The surface this nanobody covers belongs to a bacterial HEPN domain-containing protein. It is mostly helical, with one short loop, and it mixes arginine and lysine side chains with a patch of leucines and a tyrosine.

Target sequence: MPTWPQAFAEQAKSDLEAFDLIARSNLPTCHRLHYLQMWLEKLCKAYLWLPGVGSEELRGRHAVVGKVLPRMVREHWRRIGFEKRPDITAIQEICRDIDLLHPQVDDNRRSLDNVEYPWPSDSGNIEIPSQWKFDLSSRLYTDSGRLLLKAARSLTQSPAIFIR

Starting nanobody: QVQLQESGGGLVQAGGSLRLSCAGSGRTDIIDEMAWFRQAPGKEREFVSSIFLDNGATVYRDSVKGRFTIARDNAANAVYLQMNSLKPEDTAVYYCAAMTSGLRYDYWGQGTQVTVSS

Predicted structure:
């Protein structure tokens, strides 16, 4: 019988497989971003049982990527495999943008990067996620975005070093 | 920022073998994954195989598993696709592609023709 951290870690592996599979298809970018959010959320939830990382409140919410992943990188970047400490502020900003992809987190419409539902623009048009150019995409192509994804893959592949 | 060049295509009889090469240049340090796709006339481009450059993990579409082998040479910034037991159905233009940590394979070679005669 798996523990909660083990269950979230296993689900994160499955979400990562979907994230990779979508890139190999001709499907629109919104689907890959949706699985990015789902993958990283489950990965981060797996670490909420570590002392000093999680709380009962955080274990029950969606917006955990910005709270957890930058901390795991800050505290463990050598063990993750980096030669020097990454720019944690930039990583945190990207992680917050990933949390905002979830509809319940972005209920104040702070971001136009909606991966699930069409929305009305200020001009009166209806915007469609499968046709949208996501602002988050440009941030993922930065050095910090690249390092964030490498860190997340490393943590997903070897969770035992962080899950007790 | 990344340029890719395929080579090694050609005409081969069914049951034969070919080895495709893809050489990368430019900012090859940012490449996380290299992949082969193929496109037959009148069909959509389809994934064939990929390899992650940091750990060597490989992925294959089911129809080529056991016949094709992808390998990397990090010193040469190159990836190879060894294609054995070729079938007429493998006839296509083969494309090398690279992912640098974005959402898609953004860098593509020009393609190399593989033709398998019966």
């Amino acid at each position: 019988m798996p523990t909660w951290p083990q269950a979230f870690a296993e689900q994160a592996k499955s979400d990562l497989e979907a994230f990779d599979l979508i890139a190999r298809s001709n499907l629109p970018t919104c689907h890959r971003l949706h699985y990015l959010q789902m993958w990283l959320e489950k990965l981060c939830k797996a670490y909420l049982w570590l002392p000093g990382v999680g709380s009962e409140e955080l274990r029950g919410r969606h917006a955990v990527v910005g709270k957890v992943l930058p901390r795991m990188v800050r505290e463990h970047w050598r063990r993750i495999g980096f030669e020097k400490r990454p720019d944690i502020t930039a990583i945190q900003e990207i992680c917050r943008d990933i949390d905002l992809l979830h509809p319940q987190v972005d209920d104040n419409r702070r971001s136009l990067d909606n991966v699930e539902y069409p929305w009305p623009s200020d001009s009166g048009n209806i915007e469609i996620p499968s046709q949208w150019k996501f602002d988050l995409s440009s941030r993922l192509y930065t050095d910090s975005g690249r390092l964030l994804l490498k860190a997340a893959r490393s943590l997903t592949q070897s969770p035992a070093i962080f899950i007790r | 920022q990344v340029q890719l060049q395929e080579s090694g295509g050609g005409l081969v009889q069914a049951g034969g073998s070919l080895r495709l090469s893809c050489a990368g240049s430019g900012r090859t340090d940012i490449i996380d994954e290299m992949a082969w796709f193929r496109q037959a006339p009148g069909k959509e481009r389809e994934f064939v195989s990929s390899i992650f450059l940091d750990n060597g993990a490989t992925v294959y579409r089911d129809s080529v598993k056991g016949r094709f082998t992808i390998a990397r040479d990090n010193a040469a910034n190159a990836v190879y696709l060894q294609m054995n037991s070729l079938k007429p159905e493998d006839t296509a233009v083969y494309y090398c592609a690279a992912m640098t940590s974005g959402l898609r394979y953004d860098y593509w070679g020009q393609g190399t023709q593989v033709t398998v005669s019966s």

Every structure and outcome here is a computed prediction, and none comes from an experiment. Residues are numbered sequentially along each chain, not by an antibody scheme.

At the start, the binder's CDR3 rests L103 against target S137 and L140, while binder R104 and D106 hydrogen-bond to target T29 and Y141, respectively. Binder E33 forms a salt bridge with target R24, which also lies against binder F47, V59 and Y105. Each variant is made from the best design so far, called the template, and compared with it. Edits always refer to binder residues.

We begin with I30R, D54E, N55V and G102H, whose predicted interface is likely far worse than the template's. The variant has no reliable placement on the target, so its new contacts cannot be read. Binder I30 had rested on target R146, and an arginine there might be repelled. Histidine also needs much more room than glycine. Neither explanation is isolated.

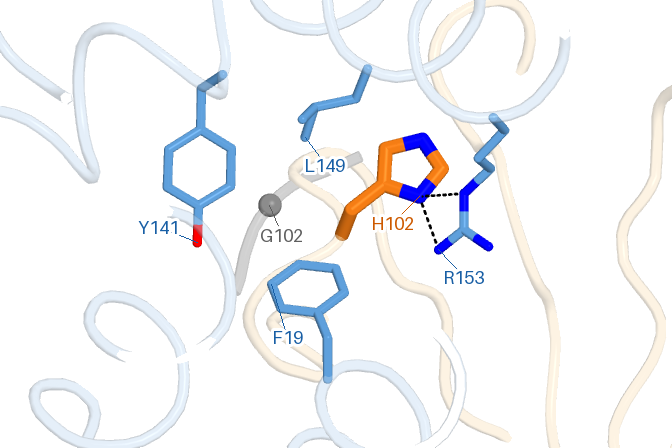
G102H, with the old residue in gray, the new one in orange, and target F19, Y141, L149 and R153 in blue. Each close-up shows one of several predicted models, with close polar atoms joined by dashes; the discussion ignores those that don't recur across predictions.

Taken as a whole, the variant with N55E, S101G, L103Y and R104F may well bind far less tightly than the template, by prediction. No dependable pose emerges. Binder L103 and R104 both engaged the target, and aromatic rings may fit their sites poorly, but the four edits share the result.

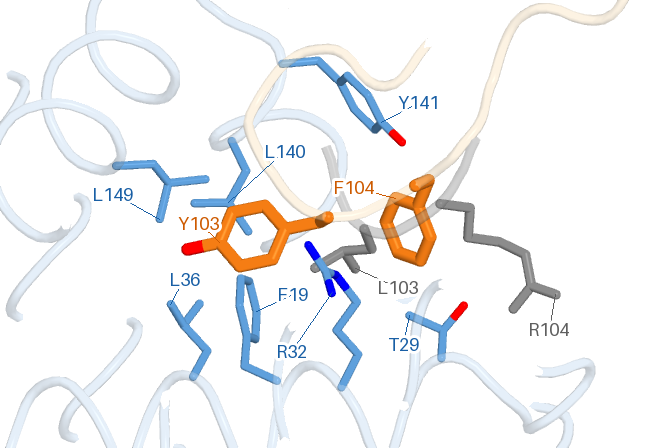
L103Y and R104F laid onto the template's pose, near target T29, R32, L140 and Y141.

Binding-wise, the T100Q variant is predicted to be impaired. Threonine only grazes target R146, whereas the longer glutamine lies against target Y141 and hydrogen-bonds to its backbone. Elsewhere, however, binder I30 leaves target R146 and binder E44 loses its hydrogen bond to target N26. The local gain seems to cost more than it returns.

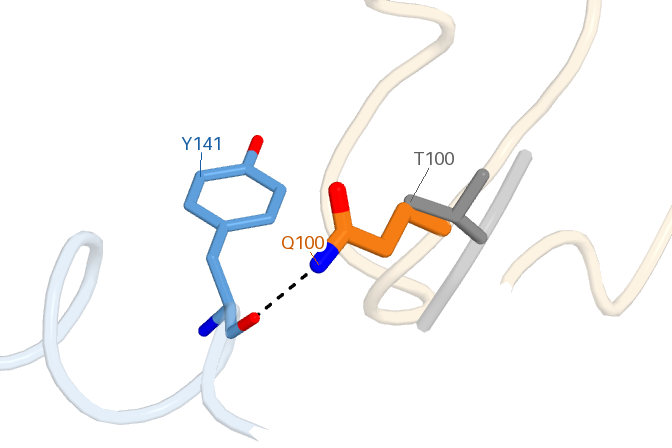
T100Q beside target Y141.

Here is what S101G does to this binder: it raises predicted affinity. Serine brushes target L140, R146 and L149, and glycine makes similarly faint contact with target Y141 and R146. The gain appears nearby, where the backbone of binder R104 now hydrogen-bonds to target Y141. Having no side chain, glycine probably lets the loop settle more comfortably. S101G enters the template.

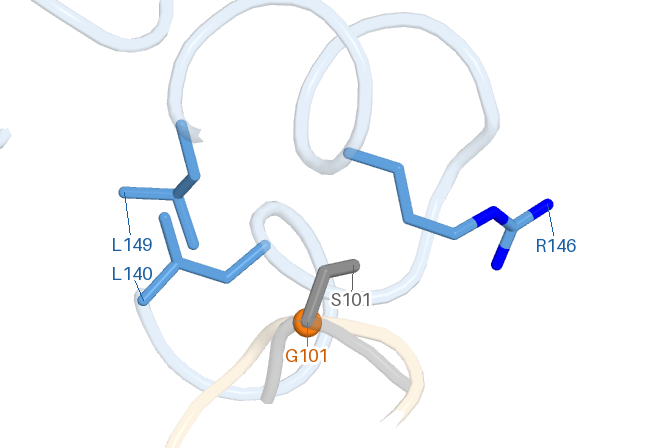
S101G with target L140, R146 and L149.

For F52Q, G102Y, R104V and D106W together, the modelled interface is likely much poorer than the template's. All four original residues made contacts: F52 with target R153, G102 through its backbone with target R32, R104 with target T29 and Y141, and D106 with target Y141. The variant cannot be placed with confidence, so we cannot say which change matters most.

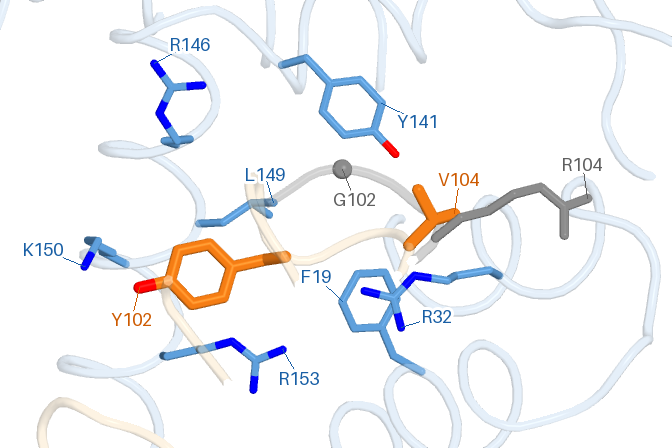
G102Y and R104V laid onto the template's pose, among target residues including F19, R32, Y141 and R146.

Taken as a set, I30T, A57V, Y105F and D106Q may well make the binder hold more tightly than the template, the prediction suggests. Threonine keeps the contact with target R146, and position 57 has no steady partner before or after. Phenylalanine touches target A23 and R24 more lightly than tyrosine did, while glutamine stays against target Y141 without aspartate's hydrogen bond.

Elsewhere, binder G102 gains a backbone-to-backbone hydrogen bond with target L140, and the backbone of binder R45 gains one to target N26, although binder F52 eases off target R153. The new bonds may explain the benefit, but this variant cannot assign it to one edit. All four join S101G in the template.

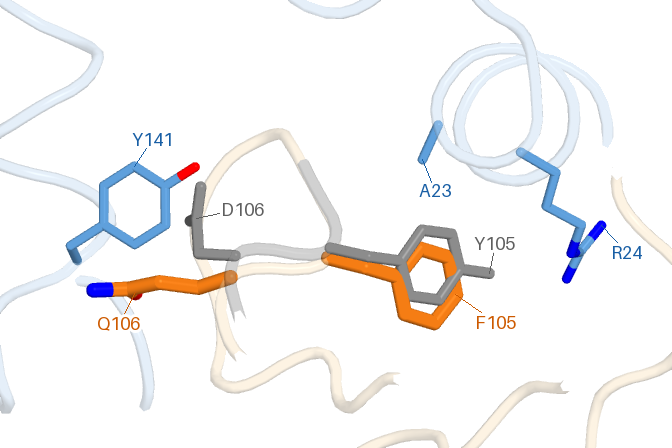
Y105F and D106Q with target A23, R24 and Y141.

In binding terms, the G101V variant is predicted to be severely impaired. Valine presses against target R146 and L149, which glycine only skimmed, but the backbone bond between binder G102 and target L140 disappears. Binder R104 also trades packing on target T29 for a hydrogen bond. A branched side chain plausibly pushes the loop out of position, and the added packing does not compensate.

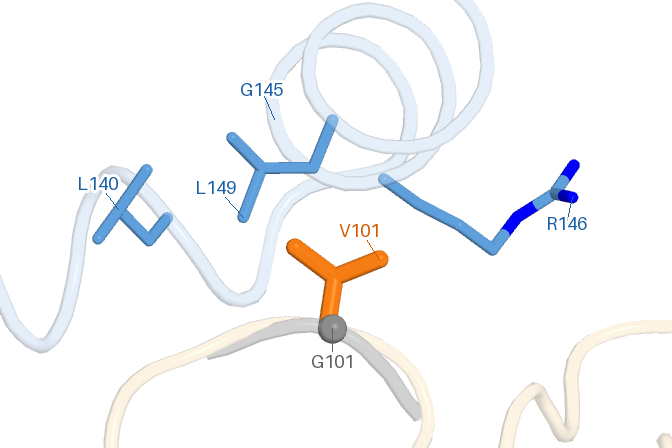
G101V with target L140, G145, R146 and L149.

What R104I does to this binder is lower its expected affinity. Arginine lies along target T29 and hydrogen-bonds to the backbone of target L27, while its own backbone bonds to target Y141. Isoleucine, shorter and without a polar tip, hardly reaches T29 or Y141. Binder L103 also loses target T29, and new packing of binder M99 on target R32 apparently falls short of repaying these losses.

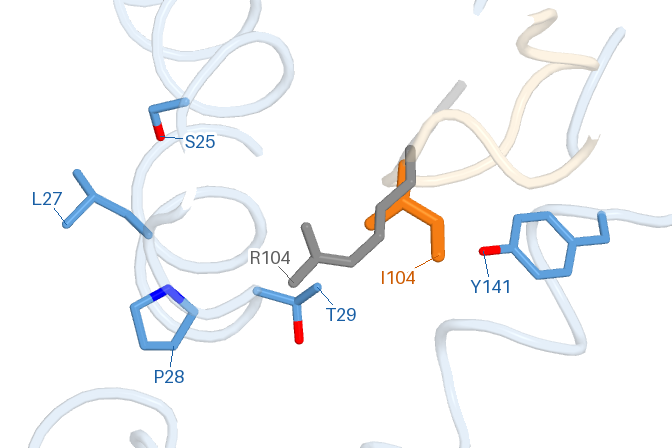
R104I with target S25, L27, P28, T29 and Y141.

With Q106D, the computed interface is likely worse than the template's. Restoring aspartate recovers the hydrogen bond to target Y141, and binder M99 gains contact with target R32, yet binder G102 loses its backbone bond to target L140. This reversal isolates one of the four edits adopted together: glutamine is preferred in this background, perhaps because it is more compatible with that backbone pairing.

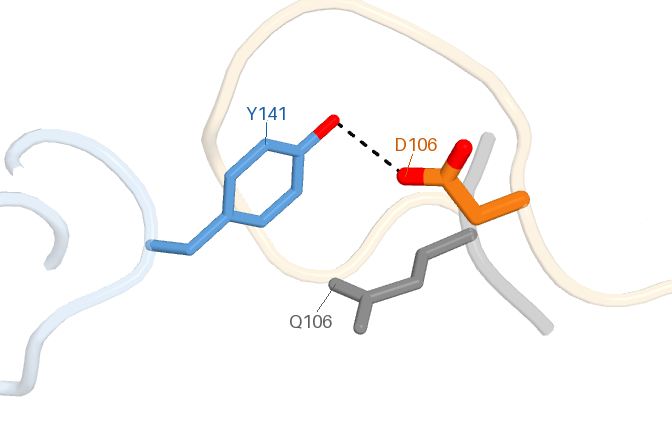
Q106D beside target Y141.

Taken together, T30E, L103F, R104L and Q106I may well leave predicted binding far weaker than the template's. No trustworthy pose is found. In the template, binder L103 nestles among target T29, R32, L33, S137 and L140, where a rigid ring may not fit. Leucine at 104 also lacks arginine's polar reach, though the contributions cannot be separated.

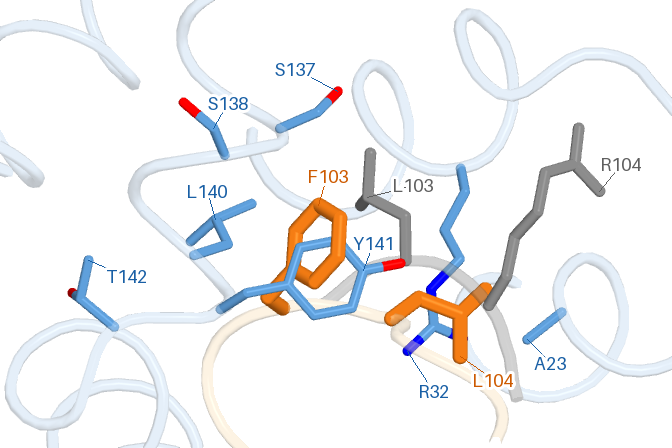
L103F and R104L laid onto the template's pose, near target R32, S137, L140 and Y141.

As for binding, the variant with D32I, N55Y, M99A and G101A is predicted to be greatly impaired. All four original residues touch the target only lightly, and the variant has no convincing placement, so the contacts do not explain the result. Adding a side chain at 101 is one suspect, given the behavior of serine and valine there.

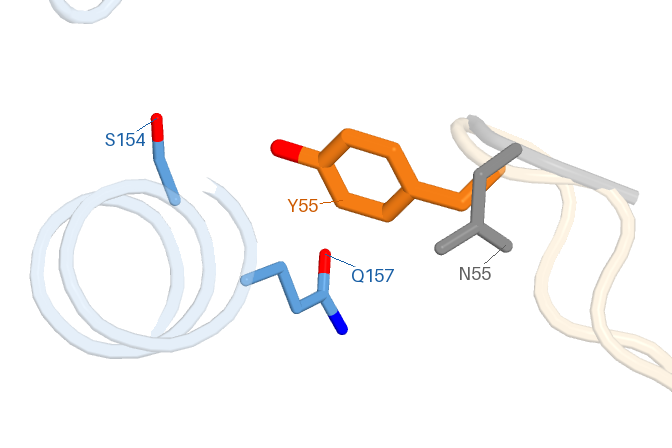
N55Y laid onto the template's pose, near target S154 and Q157.

Here is the effect of G101Y: it sharply lowers modelled affinity. Tyrosine rests on target R146, but binder T30 loses its contact with that arginine, and binder G102 again loses its bond to target L140. Even relief of the like-charge approach between binder R27 and target R146 does not offset this. Serine, valine and tyrosine all trail glycine, suggesting that position 101 needs minimal bulk or glycine's backbone freedom.

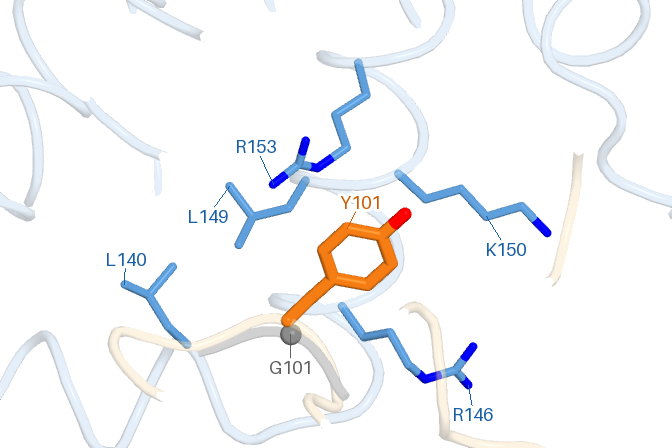
G101Y with target L140, R146, L149, K150 and R153.

For R27Y, S50Q, F52Q and V59T, the predicted interface is likely far below the template's in quality. How this variant would sit is uncertain. Tyrosine cannot keep the salt bridge from binder R27 to target D143, and the other three positions all border target R24. Disturbing either region could contribute.

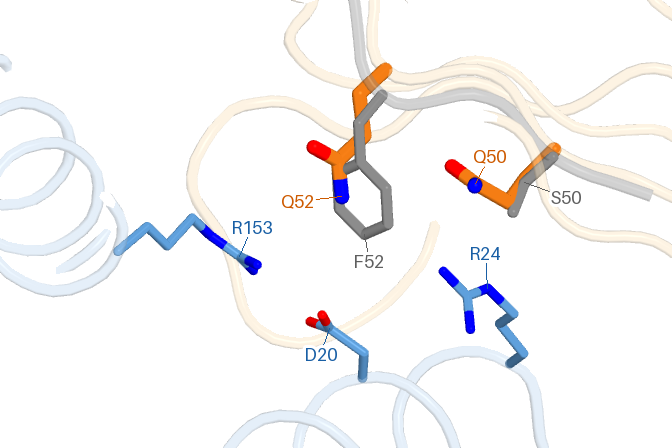
F52Q and S50Q with target D20, R24 and R153.

As a group, T30S, F52W, M99D and Q106D may well loosen predicted binding greatly relative to the template. There is no reliable pose to inspect. Q106D is already unfavorable alone, and a bulkier ring at 52 or a new charge at 99 might add to the cost.

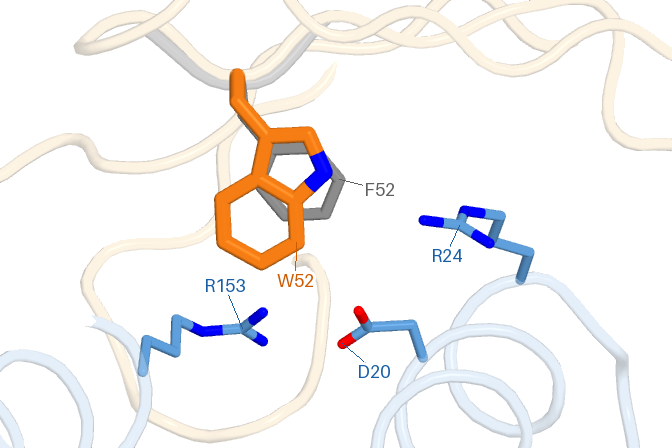
F52W laid onto the template's pose, near target D20, R24 and R153.

Binding-wise, the D54E variant is predicted to be essentially unchanged. Aspartate forms a salt bridge with target K150, whereas glutamate, one methylene longer, makes only glancing contact. That bridge therefore seems to contribute little. The template keeps D54.

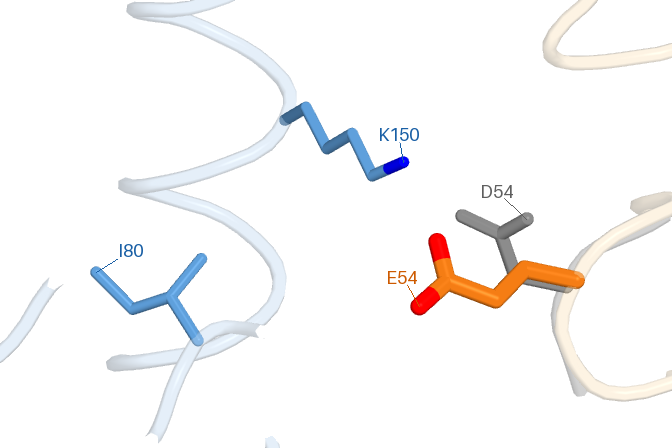
D54E with target I80 and K150.

The best design overall carries I30T, A57V, S101G, Y105F and D106Q. It is predicted to bind far better than the starting nanobody, and its modelled interface is moderately confident.

Final nanobody: QVQLQESGGGLVQAGGSLRLSCAGSGRTDTIDEMAWFRQAPGKEREFVSSIFLDNGVTVYRDSVKGRFTIARDNAANAVYLQMNSLKPEDTAVYYCAAMTGGLRFQYWGQGTQVTVSS

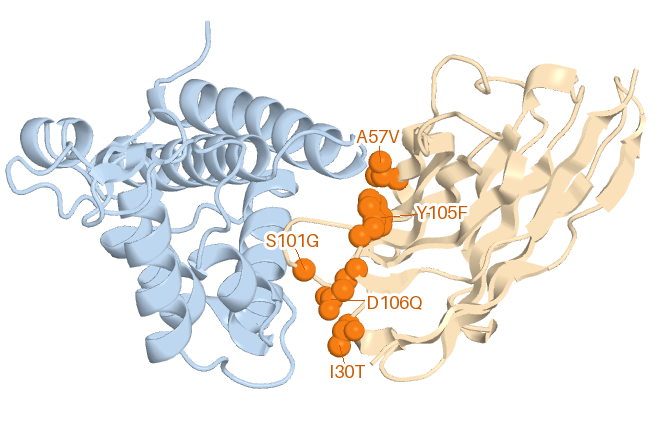
The final complex, with the target in pale blue, the binder in pale orange, and side chains that differ from the start as orange spheres.

What does this target want from a binder? The predictions favor a CDR3 whose backbone can hydrogen-bond directly to target R32, L140 and Y141. In the binder, that means glycine at 101, the long polar arginine at 104, and glutamine over aspartate at 106. Binder G102 supplies backbone bonds and the aliphatic L103 fills the patch around target L33 and L140, so both look worth keeping, although neither is edited alone.

Outside CDR3, the favored design meets target R24 with an acid, binder E33, and with the hydrophobic binder residues F37, F47 and V59. Binder E44 and the backbone of R45 hold target N26, binder R27 pairs with target D143, and binder T30 rests on target R146. These roles are read from the modelled contacts, without single edits to test them. Binder position 54 accepts either acid.

The predictions argue against bulk at 101, glutamine at 100 and a shorter hydrophobic residue at 104. Above all, they disfavor a new side-chain contact that comes at the price of the backbone pairing between binder G102 and target L140.